Designing a nanobody against an isochorismatase-like protein

How does a binder hold a surface where greasy side chains lie beside charged ones? This site, on an isochorismatase-like domain-containing protein from Actinomycetes, is built largely of loops and mixes leucines, isoleucines and prolines with arginines and an aspartate. Covering nonpolar groups is generally favorable, while burying a charge without a partner is costly. All structures and binding effects here are computed, not measured.

The target: MTKIDPATAALVLVDLQERIVTLPTTPHSGEAVLANSLRLRDAFRAAGAPVVVVKVSRPDNPPGSELSFDPQDDKVVTKYTIGGFAGTDLDEYLRGKGVRTVVFCGIATEFGVESTLRAAADHGYDTVAVSDAMTALSDISHENAITKIFPRLGTVVTTDEALAALT

The starting nanobody: QLQLVESGGGLVQAGGSMRLSCAASGTSEILIMGWHRQAPGKQRELVAKILSDRPSYDDSVKGRFTISRDNTKNTVYLQMNSLKVEDTAVYYCAAGTSFDFGLDYWGQGTQVTVSS

Co-folded model of the target and the binder:
Amino acid sequence: MTKIDPATAALVLVDLQERIVTLPTTPHSGEAVLANSLRLRDAFRAAGAPVVVVKVSRPDNPPGSELSFDPQDDKVVTKYTIGGFAGTDLDEYLRGKGVRTVVFCGIATEFGVESTLRAAADHGYDTVAVSDAMTALSDISHENAITKIFPRLGTVVTTDEALAALT
Amino acid sequence: QLQLVESGGGLVQAGGSMRLSCAASGTSEILIMGWHRQAPGKQRELVAKILSDRPSYDDSVKGRFTISRDNTKNTVYLQMNSLKVEDTAVYYCAAGTSFDFGLDYWGQGTQVTVSS
């Protein structure tokens, strides 16, 4: 049984922005991923574990670039590249909080999520991918990430398993 | 680099049908394609988008319009049925290749006019 220690774990939500959440993604709808991600956020907050909201920005931000939820007091990291670590303060923030395990949710599984998760592994973090709190542009891409890539870098759980593991 | 060319617009009576086409040419892999429209004096609004073969529609056209994509020709279509006068607009094809799913490429637009 996977254990997630709130004293050393953080949740990272990737690119849950209006134009991205409303994409016709698969295997899960963006709305379902958002709902599961917010269940995780609420649980991490209640356990005193850090929550980091990653958003992608660019100079000509198209309509729908706003987050699909209120981040409140959670740390917001703005990225201009595929992954959340390159050129941001994400690593500095996580290390300052004593984080050793990063739990991932968001959109898309094979882009911002995978890039950020792979970079976290390269930085020495343990990684946890929440398979029904992320979704992709194609079934094949999601399945490849969830069954072939992420299990070699860390653990893969569902939202319910992650919530049960947070102790 | 990607270029988008719309065709198929014109004049149609209310209740009629029309099919728009958009051909994409270039070397970039297209992640998402869609149609937007702009009526006189209004903001451009999303009509439909397609990711791979999965469509999404604005509520105002759901059940009346169908988006489809022919990947072998890199072409997207908009089949518009049960047309209403309020569907009158310039229709723009759009495509995105970026990891953030932004629609970076736009056609010049094609006029659709629905007469009563």
């Amino acid at each position: 049984m996977t254990k997630i220690d709130p004293a050393t774990a953080a949740l990272v939500l990737v690119d849950l922005q209006e134009r991205i959440v409303t994409l016709p993604t698969t295997p899960h709808s963006g709305e379902a991923v958002l709902a599961n991600s917010l269940r995780l956020r609420d649980a991490f907050r209640a356990a005193g574990a850090p929550v980091v909201v990653v958003k992608v920005s660019r100079p000509d931000n198209p309509p729908g670039s706003e987050l699909s939820f209120d981040p409140q007091d959670d740390k917001v990291v703005t990225k201009y590249t595929i992954g959340g670590f390159a050129g941001t303060d994400l690593d500095e923030y996580l290390r300052g909080k004593g984080v050793r395990t990063v739990v991932f949710c968001g959109i898309a599984t094979e882009f911002g999520v995978e890039s950020t998760l792979r970079a976290a592994a390269d930085h020495g973090y343990d990684t946890v991918a929440v398979s029904d709190a992320m979704t992709a542009l194609s079934d094949i891409s999601h399945e490849n990430a969830i069954t072939k890539i992420f299990p070699r870098l860390g653990t893969v759980v569902t939202t319910d398993e992650a919530l049960a593991a947070l102790t | 680099q990607l270029q988008l060319v719309e065709s198929g617009g014109g004049l149609v009576q209310a209740g009629g049908s029309m099919r728009l086409s958009c051909a994409a040419s270039g070397t970039s892999e297209i992640l998402i394609m869609g149609w937007h429209r702009q009526a006189p004096g209004k903001q451009r609004e999303l009509v439909a988008k397609i990711l791979s073969d999965r469509p999404s529609y604005d509520d105002s056209v759901k059940g009346r319009f169908t988006i489809s994509r022919d990947n072998t020709k890199n072409t997207v279509y908009l089949q518009m049925n049960s047309l209403k006068v309020e569907d009158t607009a310039v229709y723009y094809c759009a495509a995105g290749t970026s990891f953030d799913f932004g629609l970076d490429y736009w056609g010049q637009g094609t006029q659709v006019t629905v007469s009563s």

Numbering is sequential along each chain. The nanobody's CDR2 loop lies against target Thr22, Leu23 and Pro24, while CDR3 reaches target Arg19, Arg58 and nearby nonpolar residues. Each design mutates the template, meaning the best nanobody so far.

Q: Binder Arg54 hydrogen-bonds to the backbone of target Pro24 and Leu137, and binder Phe99 rests on target Val56, Thr81 and Ile82. What does R54N+F99H do?

A: The predicted effect is strongly negative, and no reliable complex emerges. Asparagine may be too short and histidine too polar, but their contributions cannot be separated.

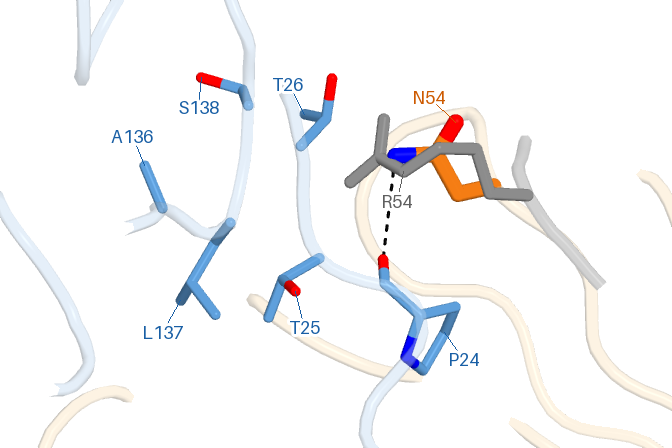
R54N near target Pro24, Thr26 and Leu137, with the old side chain gray, the new one orange and target residues blue. Dashes in these pictures mark polar contacts in a single prediction; a bond that most other predictions lack is treated as absent in the text.

Q: What about R54K+S56G+S98A+F101M? Besides Arg54, it replaces Ser56, against target Pro24; Ser98, grazing target Arg58; and Phe101, nestled among target Ile20, Leu23, Ala108 and Leu137.

A: Again the predicted effect is strongly negative, with no dependable placement. Losing the arginine's hydrogen bonds or the aromatic ring could be responsible.

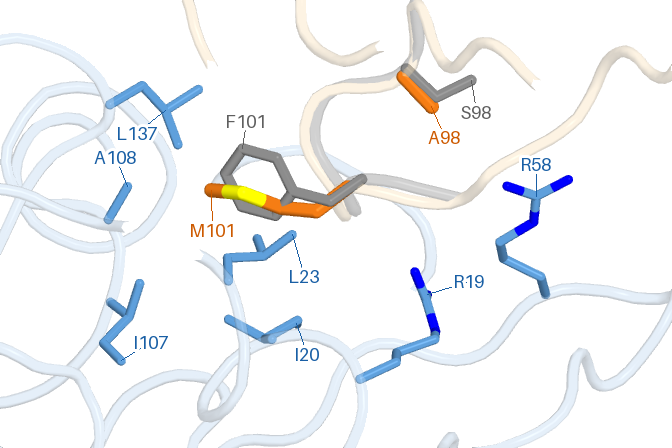
S98A+F101M near target Ile20, Leu23, Arg58 and Leu137.

Q: Leu31 in CDR1 skims target Phe111 and Leu137, and Gly102 in CDR3 skims target Arg19, Arg58 and Pro62. How does L31Y+G102P fare?

A: It has a large negative predicted effect. There is no trustworthy structure to explain why, though proline might restrict the bend of CDR3.

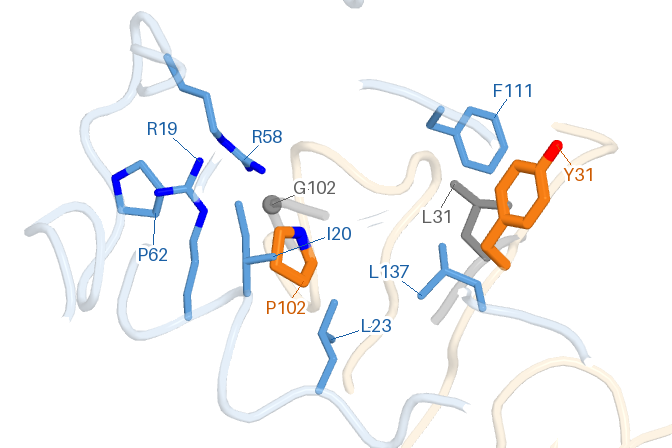
L31Y+G102P near target Arg19, Pro62, Phe111 and Leu137.

Q: In CDR2, Leu51 touches target Pro24 and Leu137, and Ser56 touches the same proline. What follows from L51I+S56N?

A: The predicted effect is positive, and this becomes the template. Ile51 adds contact with target Leu23, and Asn56 hydrogen-bonds to the backbone of target Thr22. A closer fit along this stretch plausibly outweighs a salt bridge lost between binder Asp100 and target Arg19.

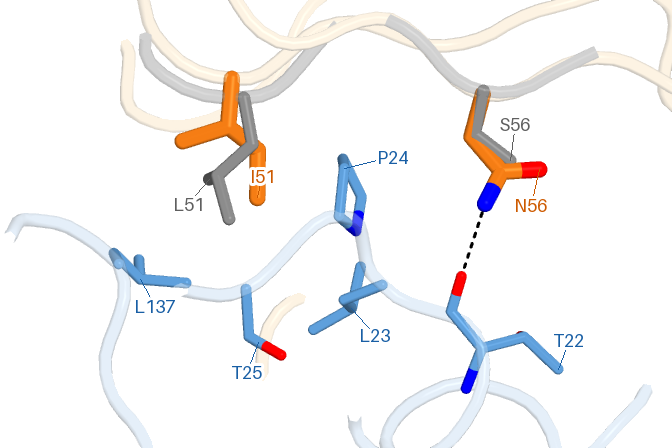
L51I+S56N beside target Thr22, Leu23 and Pro24.

Q: Binder Pro55 and Gly102 make only glancing contact, Phe99 lies on target Thr81 and Ile82, and binder Asp100 pairs with target Arg58. What does P55W+F99W+D100Q+G102W bring?

A: A negative predicted effect. Trp99 meets target Ile82 and Phe111, and Trp102 covers target Arg19, Arg58 and Pro62, while binder Trp55 stays peripheral. Neutral Gln100 loses the salt bridge, which may cost more than the added bulk returns.

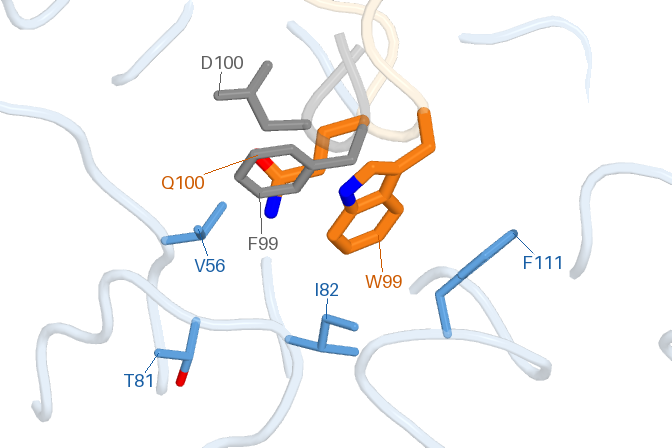
F99W+D100Q near target Val56, Thr81, Ile82 and Phe111, with the old binder laid onto the new pose.

Q: With Phe99 still on target Thr81 and Ile82, and binder Gly102 brushing the target's arginines, what does F99W+G102A do?

A: Here the predicted effect is positive, and both mutations join the template. Trp99 spans target Val56, Tyr80, Thr81 and Ile82, while Ala102 touches target Arg19 and Pro62. The broader ring and added methyl probably fill open space. The previous design also has Trp99, so its company evidently matters.

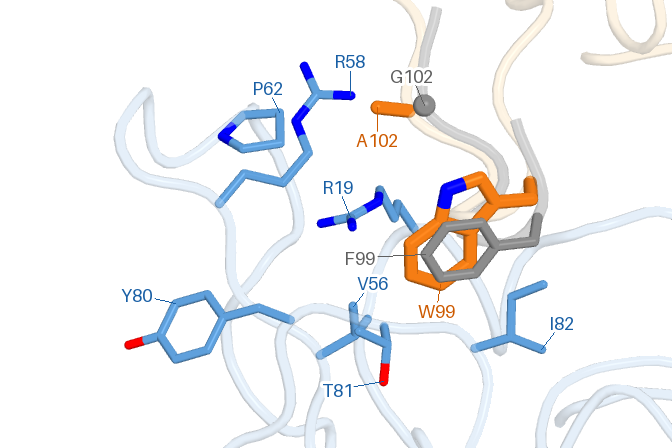
F99W+G102A among target Arg19, Val56, Pro62, Tyr80 and Ile82.

Q: Binder Leu31 now touches target Leu137, binder Arg54 and Asn56 bond to the target's backbone, and Phe101 contacts target Ile20, Leu23, Phe111 and Leu137. What of L31N+R54L+N56G+F101Y?

A: The predicted effect is strongly negative. Asn31 makes no lasting contact, both backbone bonds disappear, and Tyr101 keeps only target Leu23 and Leu137. Its hydroxyl may suit this greasy patch poorly, though any of the mutations could contribute.

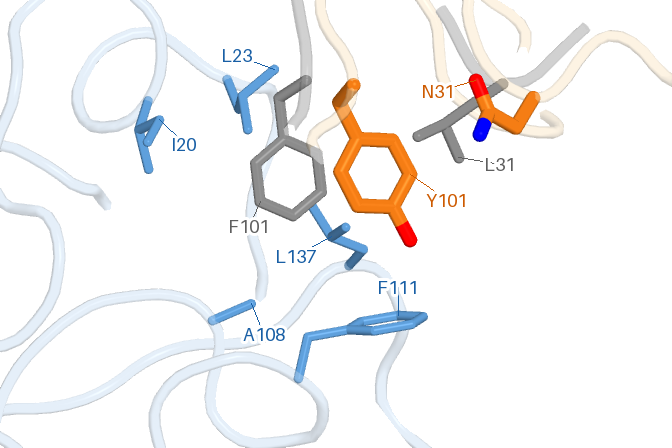
L31N+F101Y near target Ile20, Leu23, Phe111 and Leu137.

Q: Binder Asp100 forms salt bridges with target Arg19 and Arg58. Binder Asp104 also pairs with that Arg58, close to target Asp60. How does D100K+D104E turn out?

A: Strongly negative in predicted effect, without a credible binding pose. Lysine facing two arginines is the likelier problem, since glutamate preserves its position's charge.

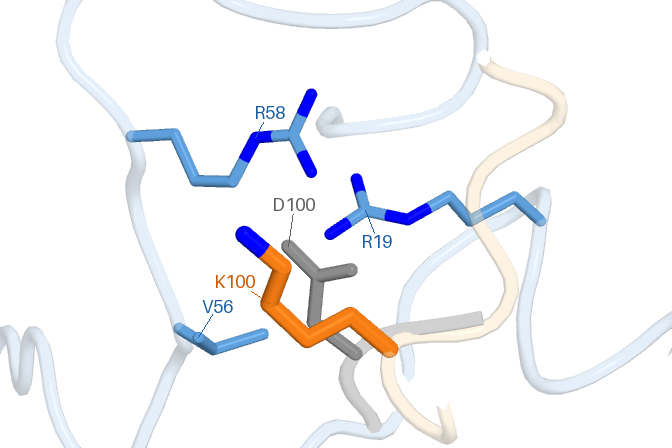
D100K near target Arg19, Val56 and Arg58, with the variant laid onto the earlier design's pose.

Q: Ile51 rests on target Pro24, and binder Phe101 occupies its nonpolar patch. What happens with I51W+F101L?

A: A large negative effect is predicted. Trp51 trades that proline for target Leu137, and Leu101 misses target Ile20 and Phe111. This suggests that hydrophobicity is insufficient without the matching shape.

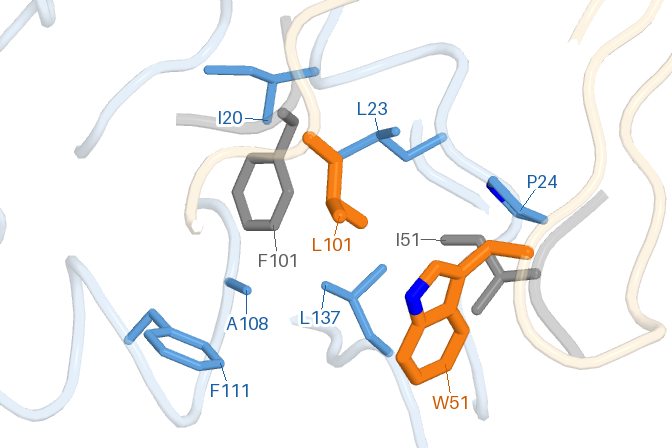
I51W+F101L near target Ile20, Pro24, Phe111 and Leu137.

Q: Arg54 lies along target Pro24 and Thr26 and bonds to the backbone of target Leu137, while binder Trp99 reaches target Tyr80 and its neighbors. What does R54I+W99L change?

A: The predicted effect is strongly negative. Ile54 keeps the packing but loses the hydrogen bond, and Leu99 falls short of target Tyr80. Either loss could matter.

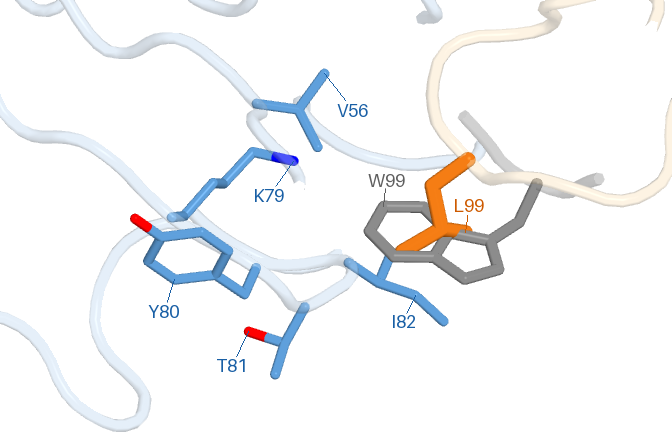
W99L beside target Val56, Tyr80, Thr81 and Ile82.

Q: Ile32 in CDR1 touches target Leu23. Binder Ser52 has no steady partner, and binder Pro55 and Ser98 graze target Pro24 and Arg58, respectively. What about I32L+S52D+P55G+S98T?

A: The predicted effect is positive, so all four are carried forward. Each new residue only skims the target, Asp52 at target Leu137, and the contacts do not explain the gain.

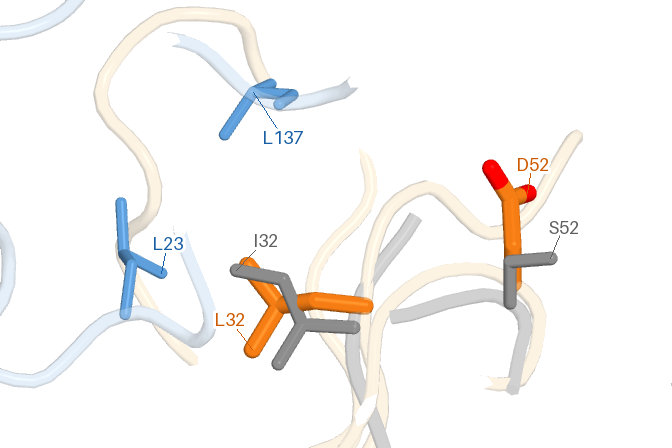
I32L+S52D near target Leu23 and Leu137.

Q: Lys49 in CDR2 hydrogen-bonds to target Thr22 and the backbone of target Arg19, and binder Asn56 bonds to that threonine's backbone. How does K49R+N56D compare?

A: Its predicted effect is negative. Arg49 gains a bond to the backbone of target Thr22, but Asp56 loses its own, and binder Asp100 loses its bridge to target Arg19. Aspartate lacks asparagine's hydrogen-bond donor, which may be part of the cost.

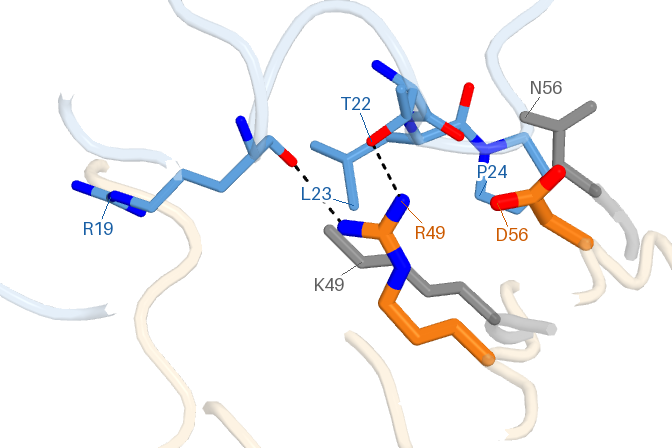
K49R+N56D beside target Arg19, Thr22, Leu23 and Pro24.

Q: Ile51 sits on target Pro24, and Trp99 on target Val56, Tyr80, Thr81 and Ile82. What if I51L+W99F restores the starting residues?

A: The predicted effect is negative. Leu51 adds target Leu23, but Phe99 holds no steady contact, hinting that the larger ring seats CDR3 better.

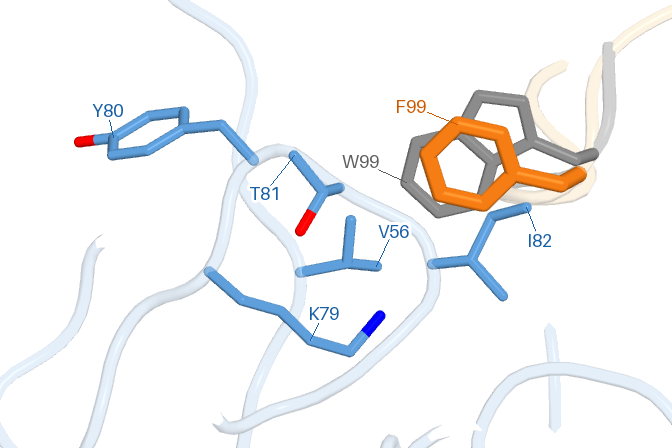
W99F near target Val56, Tyr80, Thr81 and Ile82.

Q: Binder Ile51 and Arg54 meet target Pro24, binder Phe101 fills the nonpolar patch, and binder Asp104 pairs with target Arg58. What comes of I51N+R54G+F101M+D104F?

A: A strongly negative predicted effect, with no convincing complex. Packing, hydrogen bonds and a charge pair are probably sacrificed together.

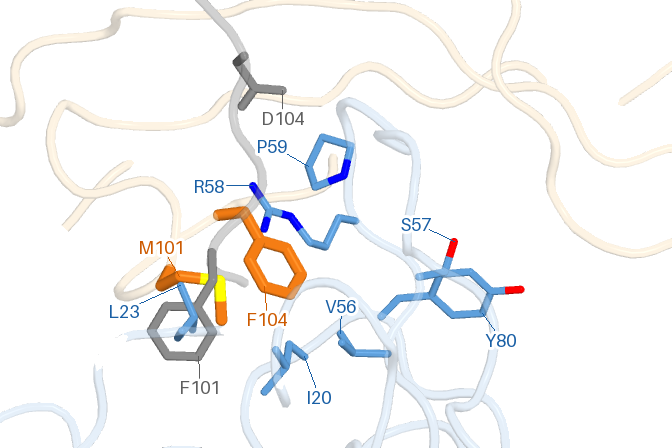
F101M+D104F near target Ile20, Leu23, Arg58 and Tyr80.

Q: Leu31 lightly brushes target Leu137, as binder Ile50 does target Pro24. Does swapping isomers, L31I+I50L, matter?

A: Yes, the predicted effect is negative. Both remain marginal, while binder Ala102 shifts from target Pro62 to target Arg58. The contacts offer no clear cause.

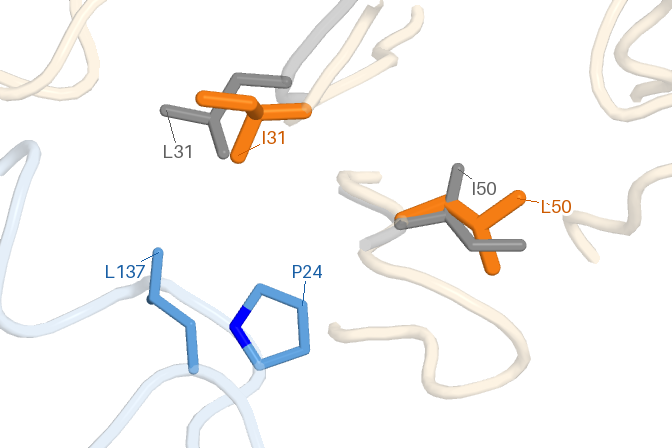
L31I+I50L near target Pro24 and Leu137.

Q: Lys49 bonds to target Arg19 and Thr22, and Phe101 lies among target Ile20, Leu23, Phe111 and Leu137. What does K49W+F101K do?

A: The predicted effect is strongly negative, and the nanobody cannot be placed reliably. Tryptophan may crowd a polar contact, while lysine would bring charge into a greasy patch.

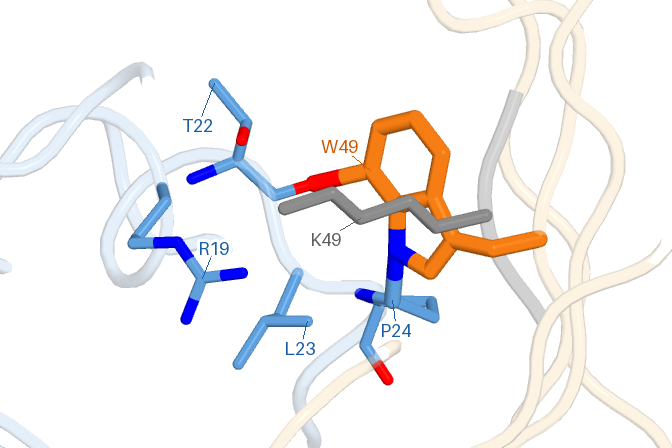
K49W near target Arg19, Thr22, Leu23 and Pro24.

The best design overall carries I32L+L51I+S52D+P55G+S56N+S98T+F99W+G102A. Relative to the start, the predicted effect is strongly positive, and its interface is modelled with confidence.

Its sequence: QLQLVESGGGLVQAGGSMRLSCAASGTSEILLMGWHRQAPGKQRELVAKIIDDRGNYDDSVKGRFTISRDNTKNTVYLQMNSLKVEDTAVYYCAAGTTWDFALDYWGQGTQVTVSS

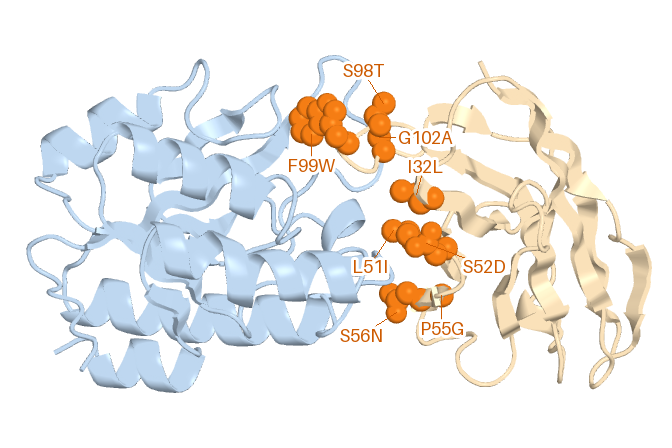
The final complex, with the target pale blue, the binder pale orange and side chains that differ from the start as orange spheres.

What, then, does this target want? Since the mutations always come in groups, individual preferences are inferences. In CDR3, the predictions favor tryptophan at 99 against target Val56 and Tyr80 through Ile82, and phenylalanine at 101 among target Ile20, Leu23, Phe111 and Leu137. They favor aspartates at 100 and 104 facing the target's arginines, with a small alanine at 102. In CDR2, they favor isoleucine at 51 on target Pro24, and the hydrogen-bond donors Lys49, Arg54 and Asn56 reaching from the binder to the target's backbone.

Designs are predicted to fare worse when they remove those donors, neutralize or reverse the acidic charges, shrink the ring at 99 or replace Phe101, even with another nonpolar residue.